# Designing a minibinder for a putative cytochrome c oxidase copper chaperone from Sar

Target sequence: MGSQASTPASTTLPAEQPGSTSSCSKRVNAAGKRICCVCTETKAARDECILLNGEEKCKNFIDAHNQCLRSEGFDVQ

Starting binder: HLSRAQQIRIVRTLRRNLRALKRRYEDQQIIGLIDELVRMLDRLDRAGGFDAAARIAVARARKAGMSPENKIPAQVIIRAIRARANQ

Computed backbone of the complex, before any changes:
Amino acid sequence: MGSQASTPASTTLPAEQPGSTSSCSKRVNAAGKRICCVCTETKAARDECILLNGEEKCKNFIDAHNQCLRSEGFDVQ
Amino acid sequence: HLSRAQQIRIVRTLRRNLRALKRRYEDQQIIGLIDELVRMLDRLDRAGGFDAAARIAVARARKAGMSPENKIPAQVIIRAIRARANQ
């Protein structure tokens, strides 16, 4: 006596596309935070110093912002 | 109250400093705004008013729909212009 097998296999297409929003202006860290959205206080201080005094007089502000970005997981100089 | 020579010196200083600031940004909308400001500073020595540059920068940022964190350079530029104009 043959047994009956009647379960038709459905077509299964795993259509997964990885998110591909990689652009230089939208760098994100491993936690998913965008570079433009972290360290905004040190960024404002750096930018104000550069505009008022010139980049060469603002090394401490530039370094402070870069250190903040590094603590947030961004690879900066 | 600034002389024309003082205004031209401030324009040249701000233009140089804006170009240095542009190198810190990768967002093309911010870079484009800075380039517009540089071009406007090039014309400002003939128009004579720093308030025009500040108003255009704010209007451009609002028209582009920029978030507050992307507006920080424009607000910093406006403060710098006002601070030097008040010296």
């Amino acid at each position: 006596m043959g047994s009956q097998a009647s379960t038709p296999a459905s077509t299964t297409l795993p259509a997964e596309q990885p998110g591909s929003t990689s652009s230089c202006s939208k760098r994100v860290n491993a936690a998913g935070k965008r570079i433009c959205c972290v360290c905004t206080e040190t960024k404002a201080a750096r930018d104000e110093c550069i505009l008022l005094n010139g980049e060469e007089k603002c090394k401490n502000f530039i370094d402070a912002h870069n250190q903040c970005l590094r603590s947030e997981g961004f690879d900066v100089q | 109250h600034l002389s024309r020579a003082q205004q031209i010196r401030i324009v040249r200083t701000l233009r140089r400093n804006l170009r240095a600031l542009k190198r810190r940004y990768e967002d093309q909308q911010i870079i484009g705004l800075i380039d517009e400001l540089v071009r406007m500073l090039d014309r400002l020595d003939r128009a004579g008013g720093f308030d025009a540059a500040a108003r255009i920068a704010v209007a451009r940022a609002r028209k582009a729909g920029m978030s507050p964190e992307n507006k920080i350079p424009a607000q910093v530029i406006i403060r710098a212009i006002r601070a030097r104009a008040n010296q």

All structures and effects described here come from computer prediction, not from measurement.

## Helices 1 and 4 of the binder

Q: What does the replacement I72→Y do in helix 4 of the starting binder?

A: The design is neither a better nor a poorer predicted binder. The binder settles in a somewhat different position, but neither isoleucine nor the larger tyrosine keeps a lasting contact with the target. The starting binder remains the parent, the best design so far, on which each new one is built.

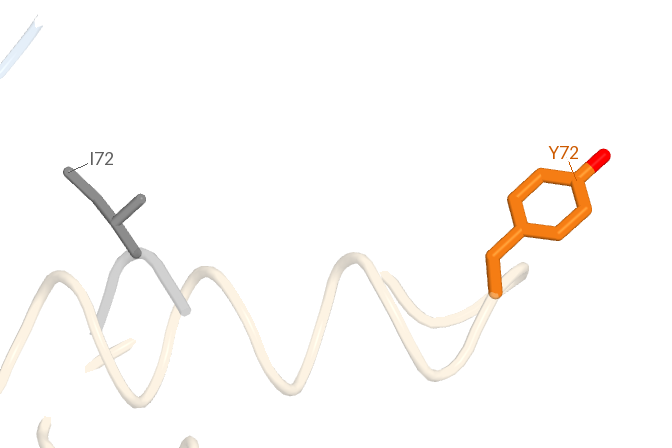
I72→Y with the old binder laid onto the new pose, the old side chain gray and the new one orange; target residues, blue in these close-ups, are too distant to appear. Dashes in these pictures mark polar contacts in a single prediction; only those that persist from model to model count as bonds in the text.

Q: How does L14→E, in helix 1, compare with the parent?

A: It is a far poorer predicted binder. L14 only grazes target L51, yet with glutamate the complex cannot be modelled reliably. A charge may be unwelcome beside that leucine, or L14 may support the binder's own fold.

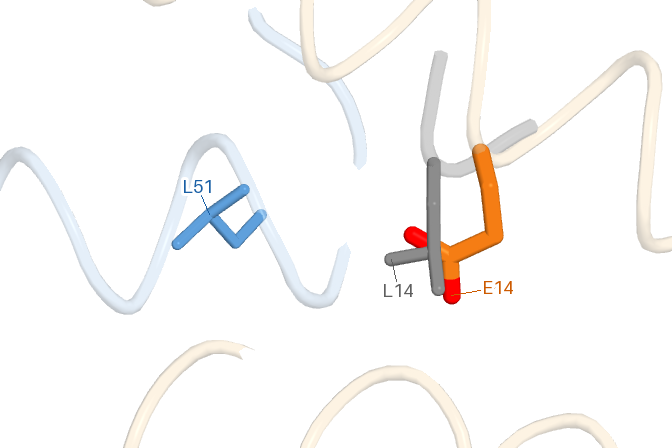
L14→E beside target L51.

Q: What follows from L18→I, one turn along the helix?

A: This gives a poorer predicted binder. Both side chains lie against target L51, and binder I72 gains contact with target T40 and K43, but binder N17 loses its hydrogen bond to the backbone of target I50. Isoleucine branches closer to the main chain, which may disturb the fit of its neighbor.

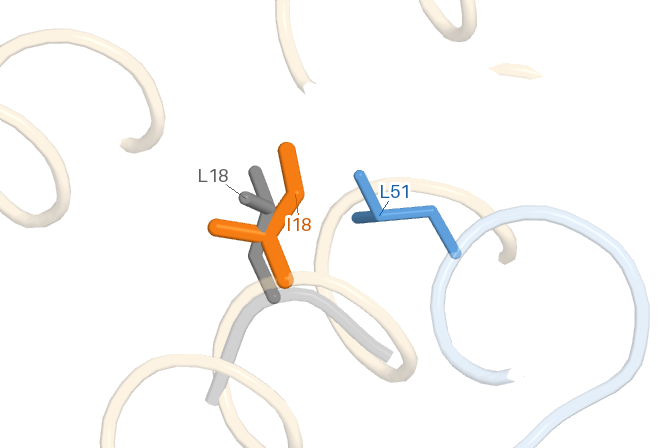
L18→I beside target L51.

Q: What about A20→V, also in helix 1?

A: The design is a poorer predicted binder. Valine touches target E55 just as alanine does, but the binder moves. The added bulk may prevent the helix from sitting as it does in the parent.

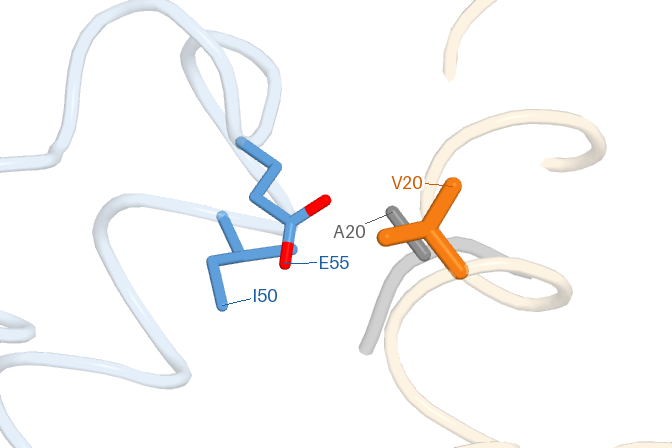
A20→V with target I50 and E55.

Q: How does the helix 1 pair L14→N/A20→P fare?

A: The result is a far poorer predicted binder, with no dependable placement on the target. Asparagine puts a polar group where L14 brushes target L51, and proline, which tends to break helices, replaces the alanine against target E55. Either could be responsible.

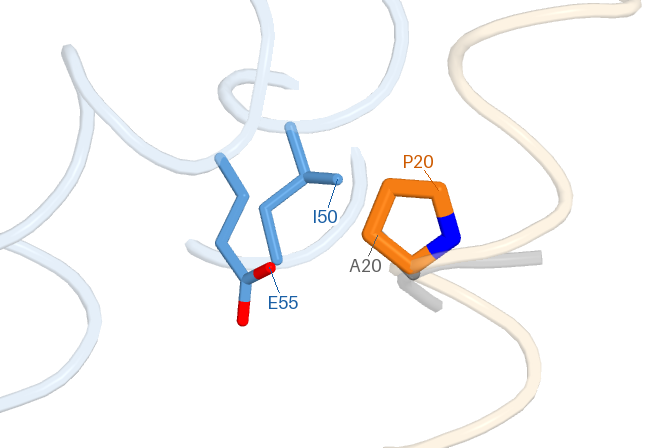
A20→P with target I50 and E55.

## Helix 1, the adjoining loop and helix 4

Q: What happens with L21→F/E26→D, in helix 1 and the loop after it?

A: This design is a far poorer predicted binder, and its position is uncertain. In the parent, L21 rests against target D47, I50 and L51, while E26 forms a salt bridge with target R27. The ring may crowd the helix contact, or the shorter acid may miss its partner.

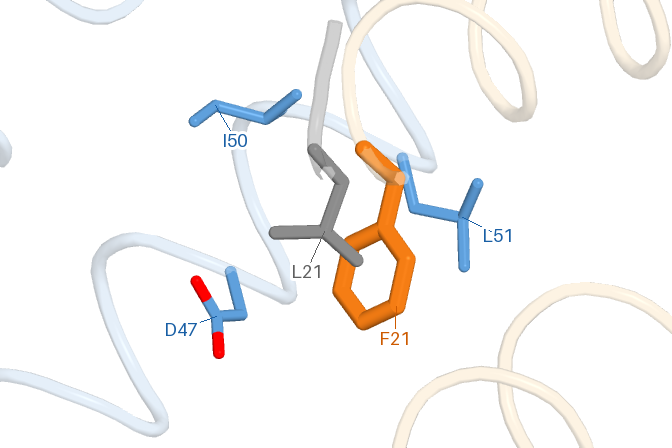
L21→F with target D47, I50 and L51.

Q: Where does L21→R/I72→Y/A80→I, spanning helices 1 and 4, leave the binder?

A: It becomes a far poorer predicted binder, without a reliable docked structure. Since I72→Y alone makes little difference, suspicion falls on the other replacements. Arginine brings a long, charged chain next to target I50 and L51, and isoleucine adds bulk where A80 meets target L52.

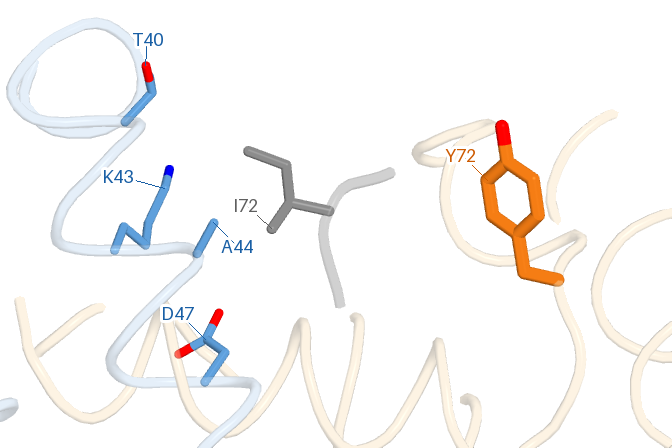
I72→Y, with the variant laid onto the earlier design's pose, near target T40, K43, A44 and D47.

Q: What is the effect of L14→M/N17→V/E26→Y, in helix 1 and the loop?

A: A far poorer predicted binder results, with no trustworthy arrangement of the complex. The parent's N17 lies against target I50 and L51 and hydrogen-bonds to their backbone, which valine's side chain cannot do. Tyrosine also removes the charge that pairs with target R27, and methionine reshapes position 14, so the cause is not isolated.

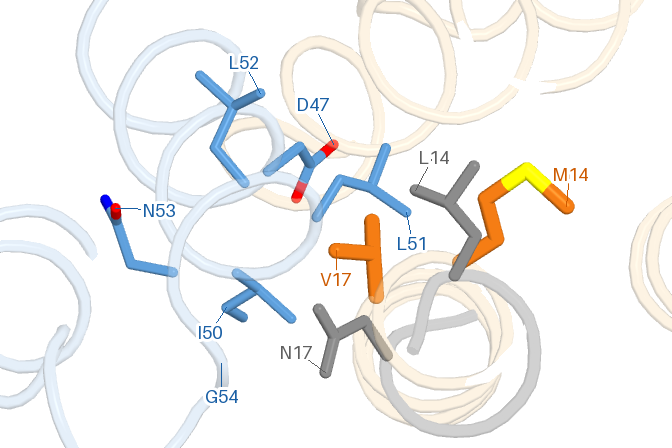
N17→V and L14→M, with the variant laid onto the earlier design's pose, near target I50, L51 and L52.

Q: And N17→Y/E69→D, in helices 1 and 4?

A: This is a far poorer predicted binder that cannot be placed with confidence. E69 has no regular target partner in this parent, so N17→Y is the likelier cause. Tyrosine can hydrogen-bond, but its hydroxyl probably reaches too far to stand in for the amide at the backbone of target I50 and L51.

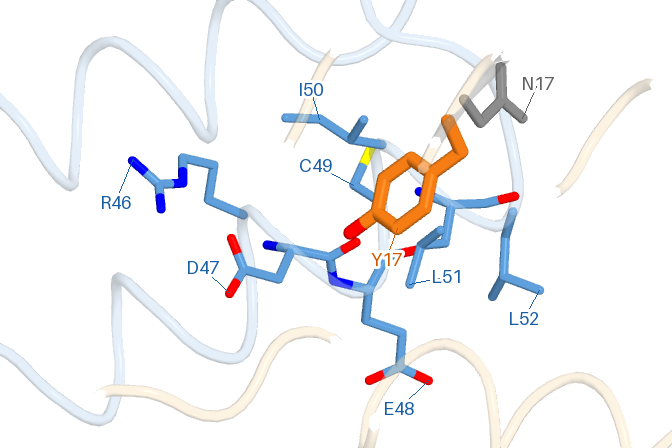
N17→Y, with the variant laid onto the earlier design's pose, near target D47, I50, L51 and L52.

Q: What comes of A20→Q/R24→T in helix 1?

A: The design is a poorer predicted binder. Q20 adds a hydrogen bond to the backbone of target E55, but T24 keeps only the contact with target R46, giving up arginine's reach to target I62 and its salt bridge with target E55. The binder shifts, bringing its Y25, I72 and V76 against target K43, T40 and A44, respectively. These gains apparently do not cover the cost.

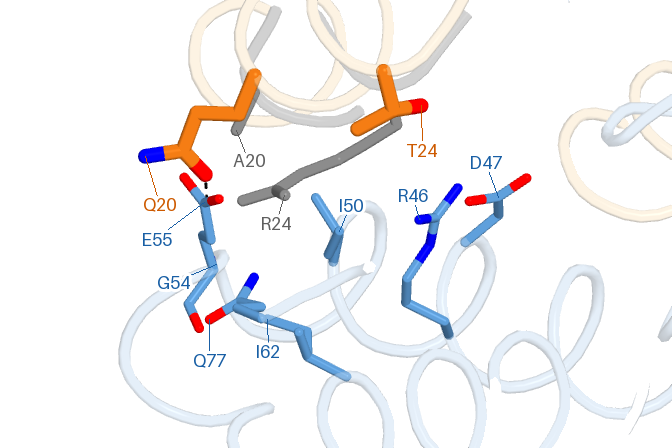
R24→T and A20→Q with target R46, I50, E55 and I62.

Q: How does the binder respond to N17→I/A20→R/Y25→H, in helix 1 and the loop?

A: It is a far poorer predicted binder, and no convincing complex emerges. Isoleucine cannot make N17's hydrogen bonds to the target backbone, arginine needs much more room than A20 beside target E55, and histidine may not reproduce Y25's hydrogen bond to target D47. Their separate effects are unknown.

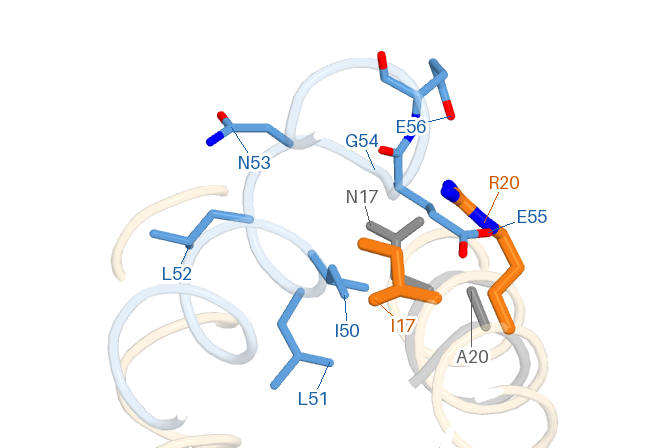
N17→I and A20→R, with the variant laid onto the earlier design's pose, near target I50, L51 and E55.

Q: What does D27→F/I72→V/I77→R do, in the loop and helix 4?

A: It makes a far poorer predicted binder whose placement is unresolved. Of the original residues, only D27 consistently touches the target, at S25, so the contacts explain little. A charge at position 77 might disrupt the binder's own hydrophobic packing.

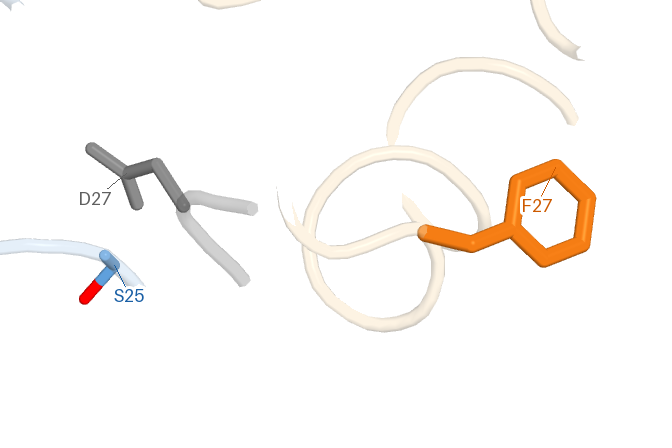
D27→F, with the variant laid onto the earlier design's pose, near target S25.

## The end of helix 4

Q: What happens with A83→V, near the binder's C-terminus?

A: The design is a far better predicted binder and becomes the parent. Alanine hardly reaches target L52, whereas valine sits against it. Binder R84 also gains contact with that leucine, and binder V76 with target A44. The extra methyl groups probably fill a hydrophobic gap and help seat helix 4.

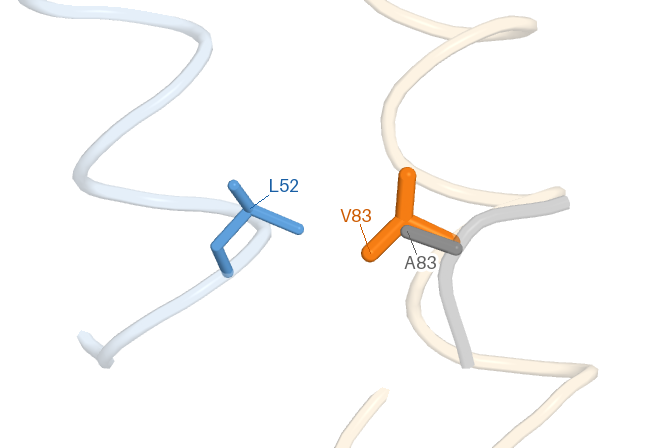
A83→V beside target L52.

Q: How does Q28→N/E69→L/R84→Q, in helices 2 and 4, compare with this parent?

A: It is a far poorer predicted binder. Position 28 skims target S23 with either side chain. However, L69 loses the contacts that E69 now makes with target C24 and C36, Q84 scarcely reaches target L52, and binder V76 leaves target A44. Helix 4 seems to loosen at both ends.

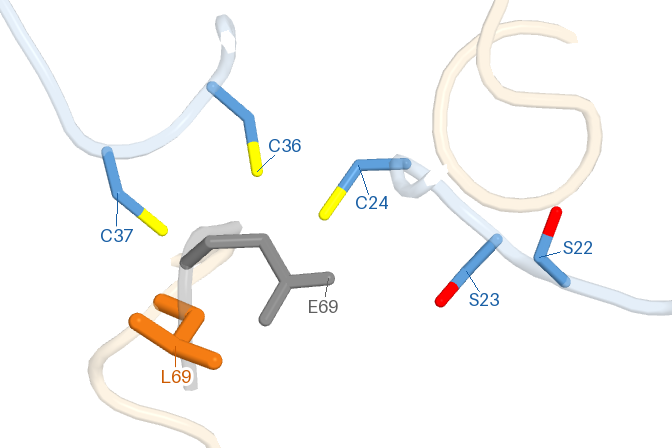
E69→L with target S22, S23, C24, C36 and C37.

Q: What about D27→N/R84→Y, in the loop and helix 4?

A: This pair gives a better predicted binder, which is the new parent. Y84 hydrogen-bonds to the backbone of target L51, where R84 leans on target L52. N27 gives up the aspartate's contact with target S23 and its hydrogen bond to the backbone of target C24, only brushing target S25. Binder I72 gains target T40, K43 and A44, while binder L21 and A80 lose target I50 and L52, respectively. Tyrosine is the more plausible source of the gain, though it is not tested alone.

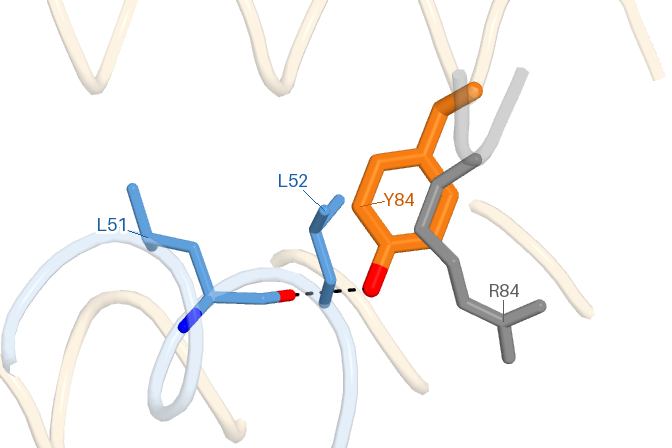
R84→Y with target L51 and L52.

## The flanks of the interface

Q: What follows from R24→Y/N27→D/R55→L, in helix 1, the loop and helix 3?

A: The design is a better predicted binder and takes over as parent. Y24 keeps arginine's contacts with target R46 and I62, adds contact with target I50 and E55, and trades the salt bridge to target E55 for a hydrogen bond. A ring with a polar tip suits such a mixed surface and may explain the gain, although the replacements are not separated. The restored D27 only grazes target S25, and binder position 55 stays out of the interface. Binder L21 regains target I50, while binder I72 loses target K43 and A44, and binder R79 loses its salt bridge with target E48.

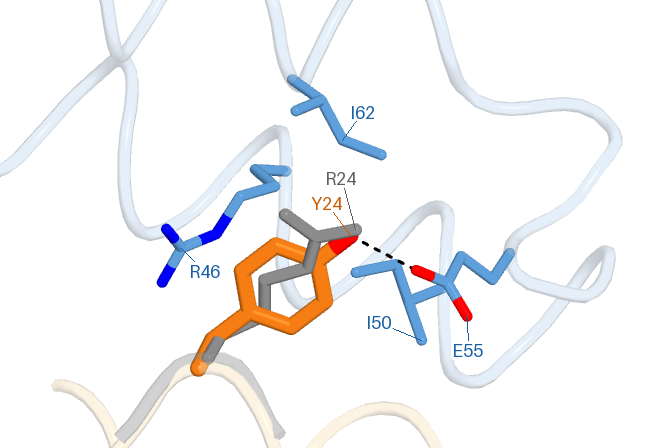
R24→Y with target R46, I50, E55 and I62.

Q: What does E69→D do on its own in helix 4?

A: The design is about as good a predicted binder as the parent, which is kept. E69 forms a salt bridge with target R34 and touches target C36, whereas the shorter D69 lies against target C24 and C37. That salt bridge appears dispensable.

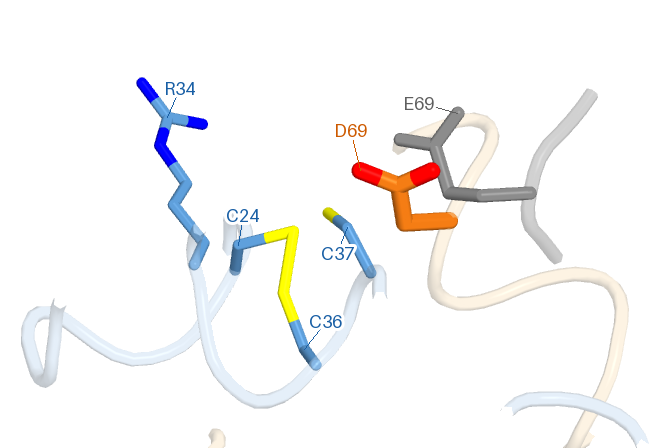
E69→D with target C24, R34, C36 and C37.

Q: How does L21→A/Y25→G/E26→D fare, in helix 1 and the loop?

A: As a predicted binder it is roughly level with the parent, which stays. A21 retains target L51 but loses target D47 and I50, and G25 loses tyrosine's hold on target D47. Meanwhile D26, replacing a glutamate that only skims the target's S22–C24 loop, touches target C36 and forms a salt bridge with target K43. Binder R16 pairs with target E56, and binder Y24 gains a backbone hydrogen bond with target R46. The gains may offset the losses.

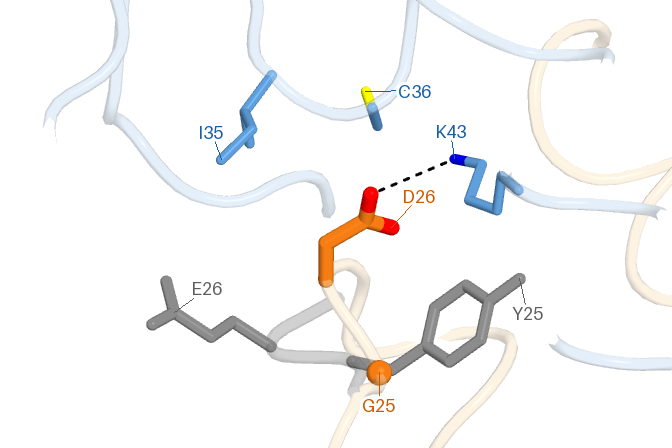
E26→D and Y25→G, with the old binder laid onto the new pose, near target I35, C36 and K43.

Q: What is the effect of E26→N in the loop?

A: It leaves the design a comparable predicted binder, and the parent is retained. N26 makes a backbone hydrogen bond with target S22 and touches target S23, where glutamate makes only glancing contact. This parent does not seem to need a charge there.

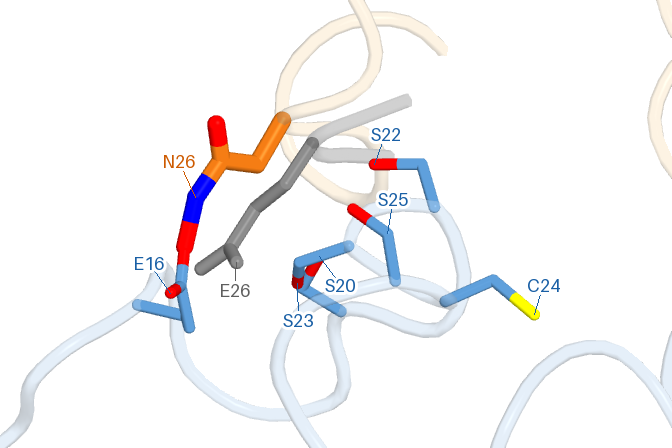
E26→N with target S22, S23, C24 and S25.

## The whole interface

The best design carries R24→Y/R55→L/A83→V/R84→Y. It is a far better predicted binder than the starting one, and its interface is modelled with confidence.

Final sequence: HLSRAQQIRIVRTLRRNLRALKRYYEDQQIIGLIDELVRMLDRLDRAGGFDAAALIAVARARKAGMSPENKIPAQVIIRAIRVYANQ

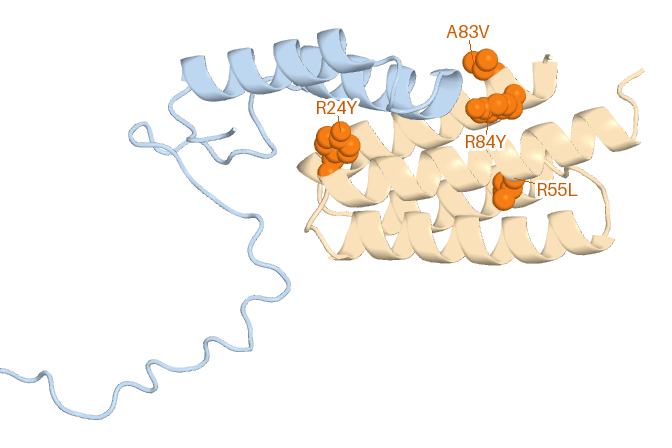
The final complex, with the target pale blue, the binder pale orange and the side chains that differ from the start as orange spheres.

The predictions favor a binder that surrounds target I50, L51 and L52 with helices 1 and 4. Binder L18, L21, I77 and A80 supply nonpolar contact with target L51. Valine at binder position 83 covers target L52 and gives the only gain traced to a single replacement. Binder N17 and Y84 add hydrogen bonds to the target backbone, suggesting that this hydrophobic patch also wants well-placed polar groups.

Beside it, the predictions favor a small residue at binder position 20 and a large one with a polar tip at 24, where tyrosine spans target R46, I50, E55 and I62. Binder I72 and V76 extend the contact to target T40 and A44. Binder positions 26 and 69 accept some polar alternatives in the final design, and L21 and Y25 can be trimmed, at least alongside E26→D.

The predictions argue against glutamate at binder position 14 and against isoleucine at 18 or valine at 20. With less certainty, because these changes come only in combination, they also discourage replacing N17, enlarging L21, shortening position 24, or putting leucine at 69 and glutamine at 84.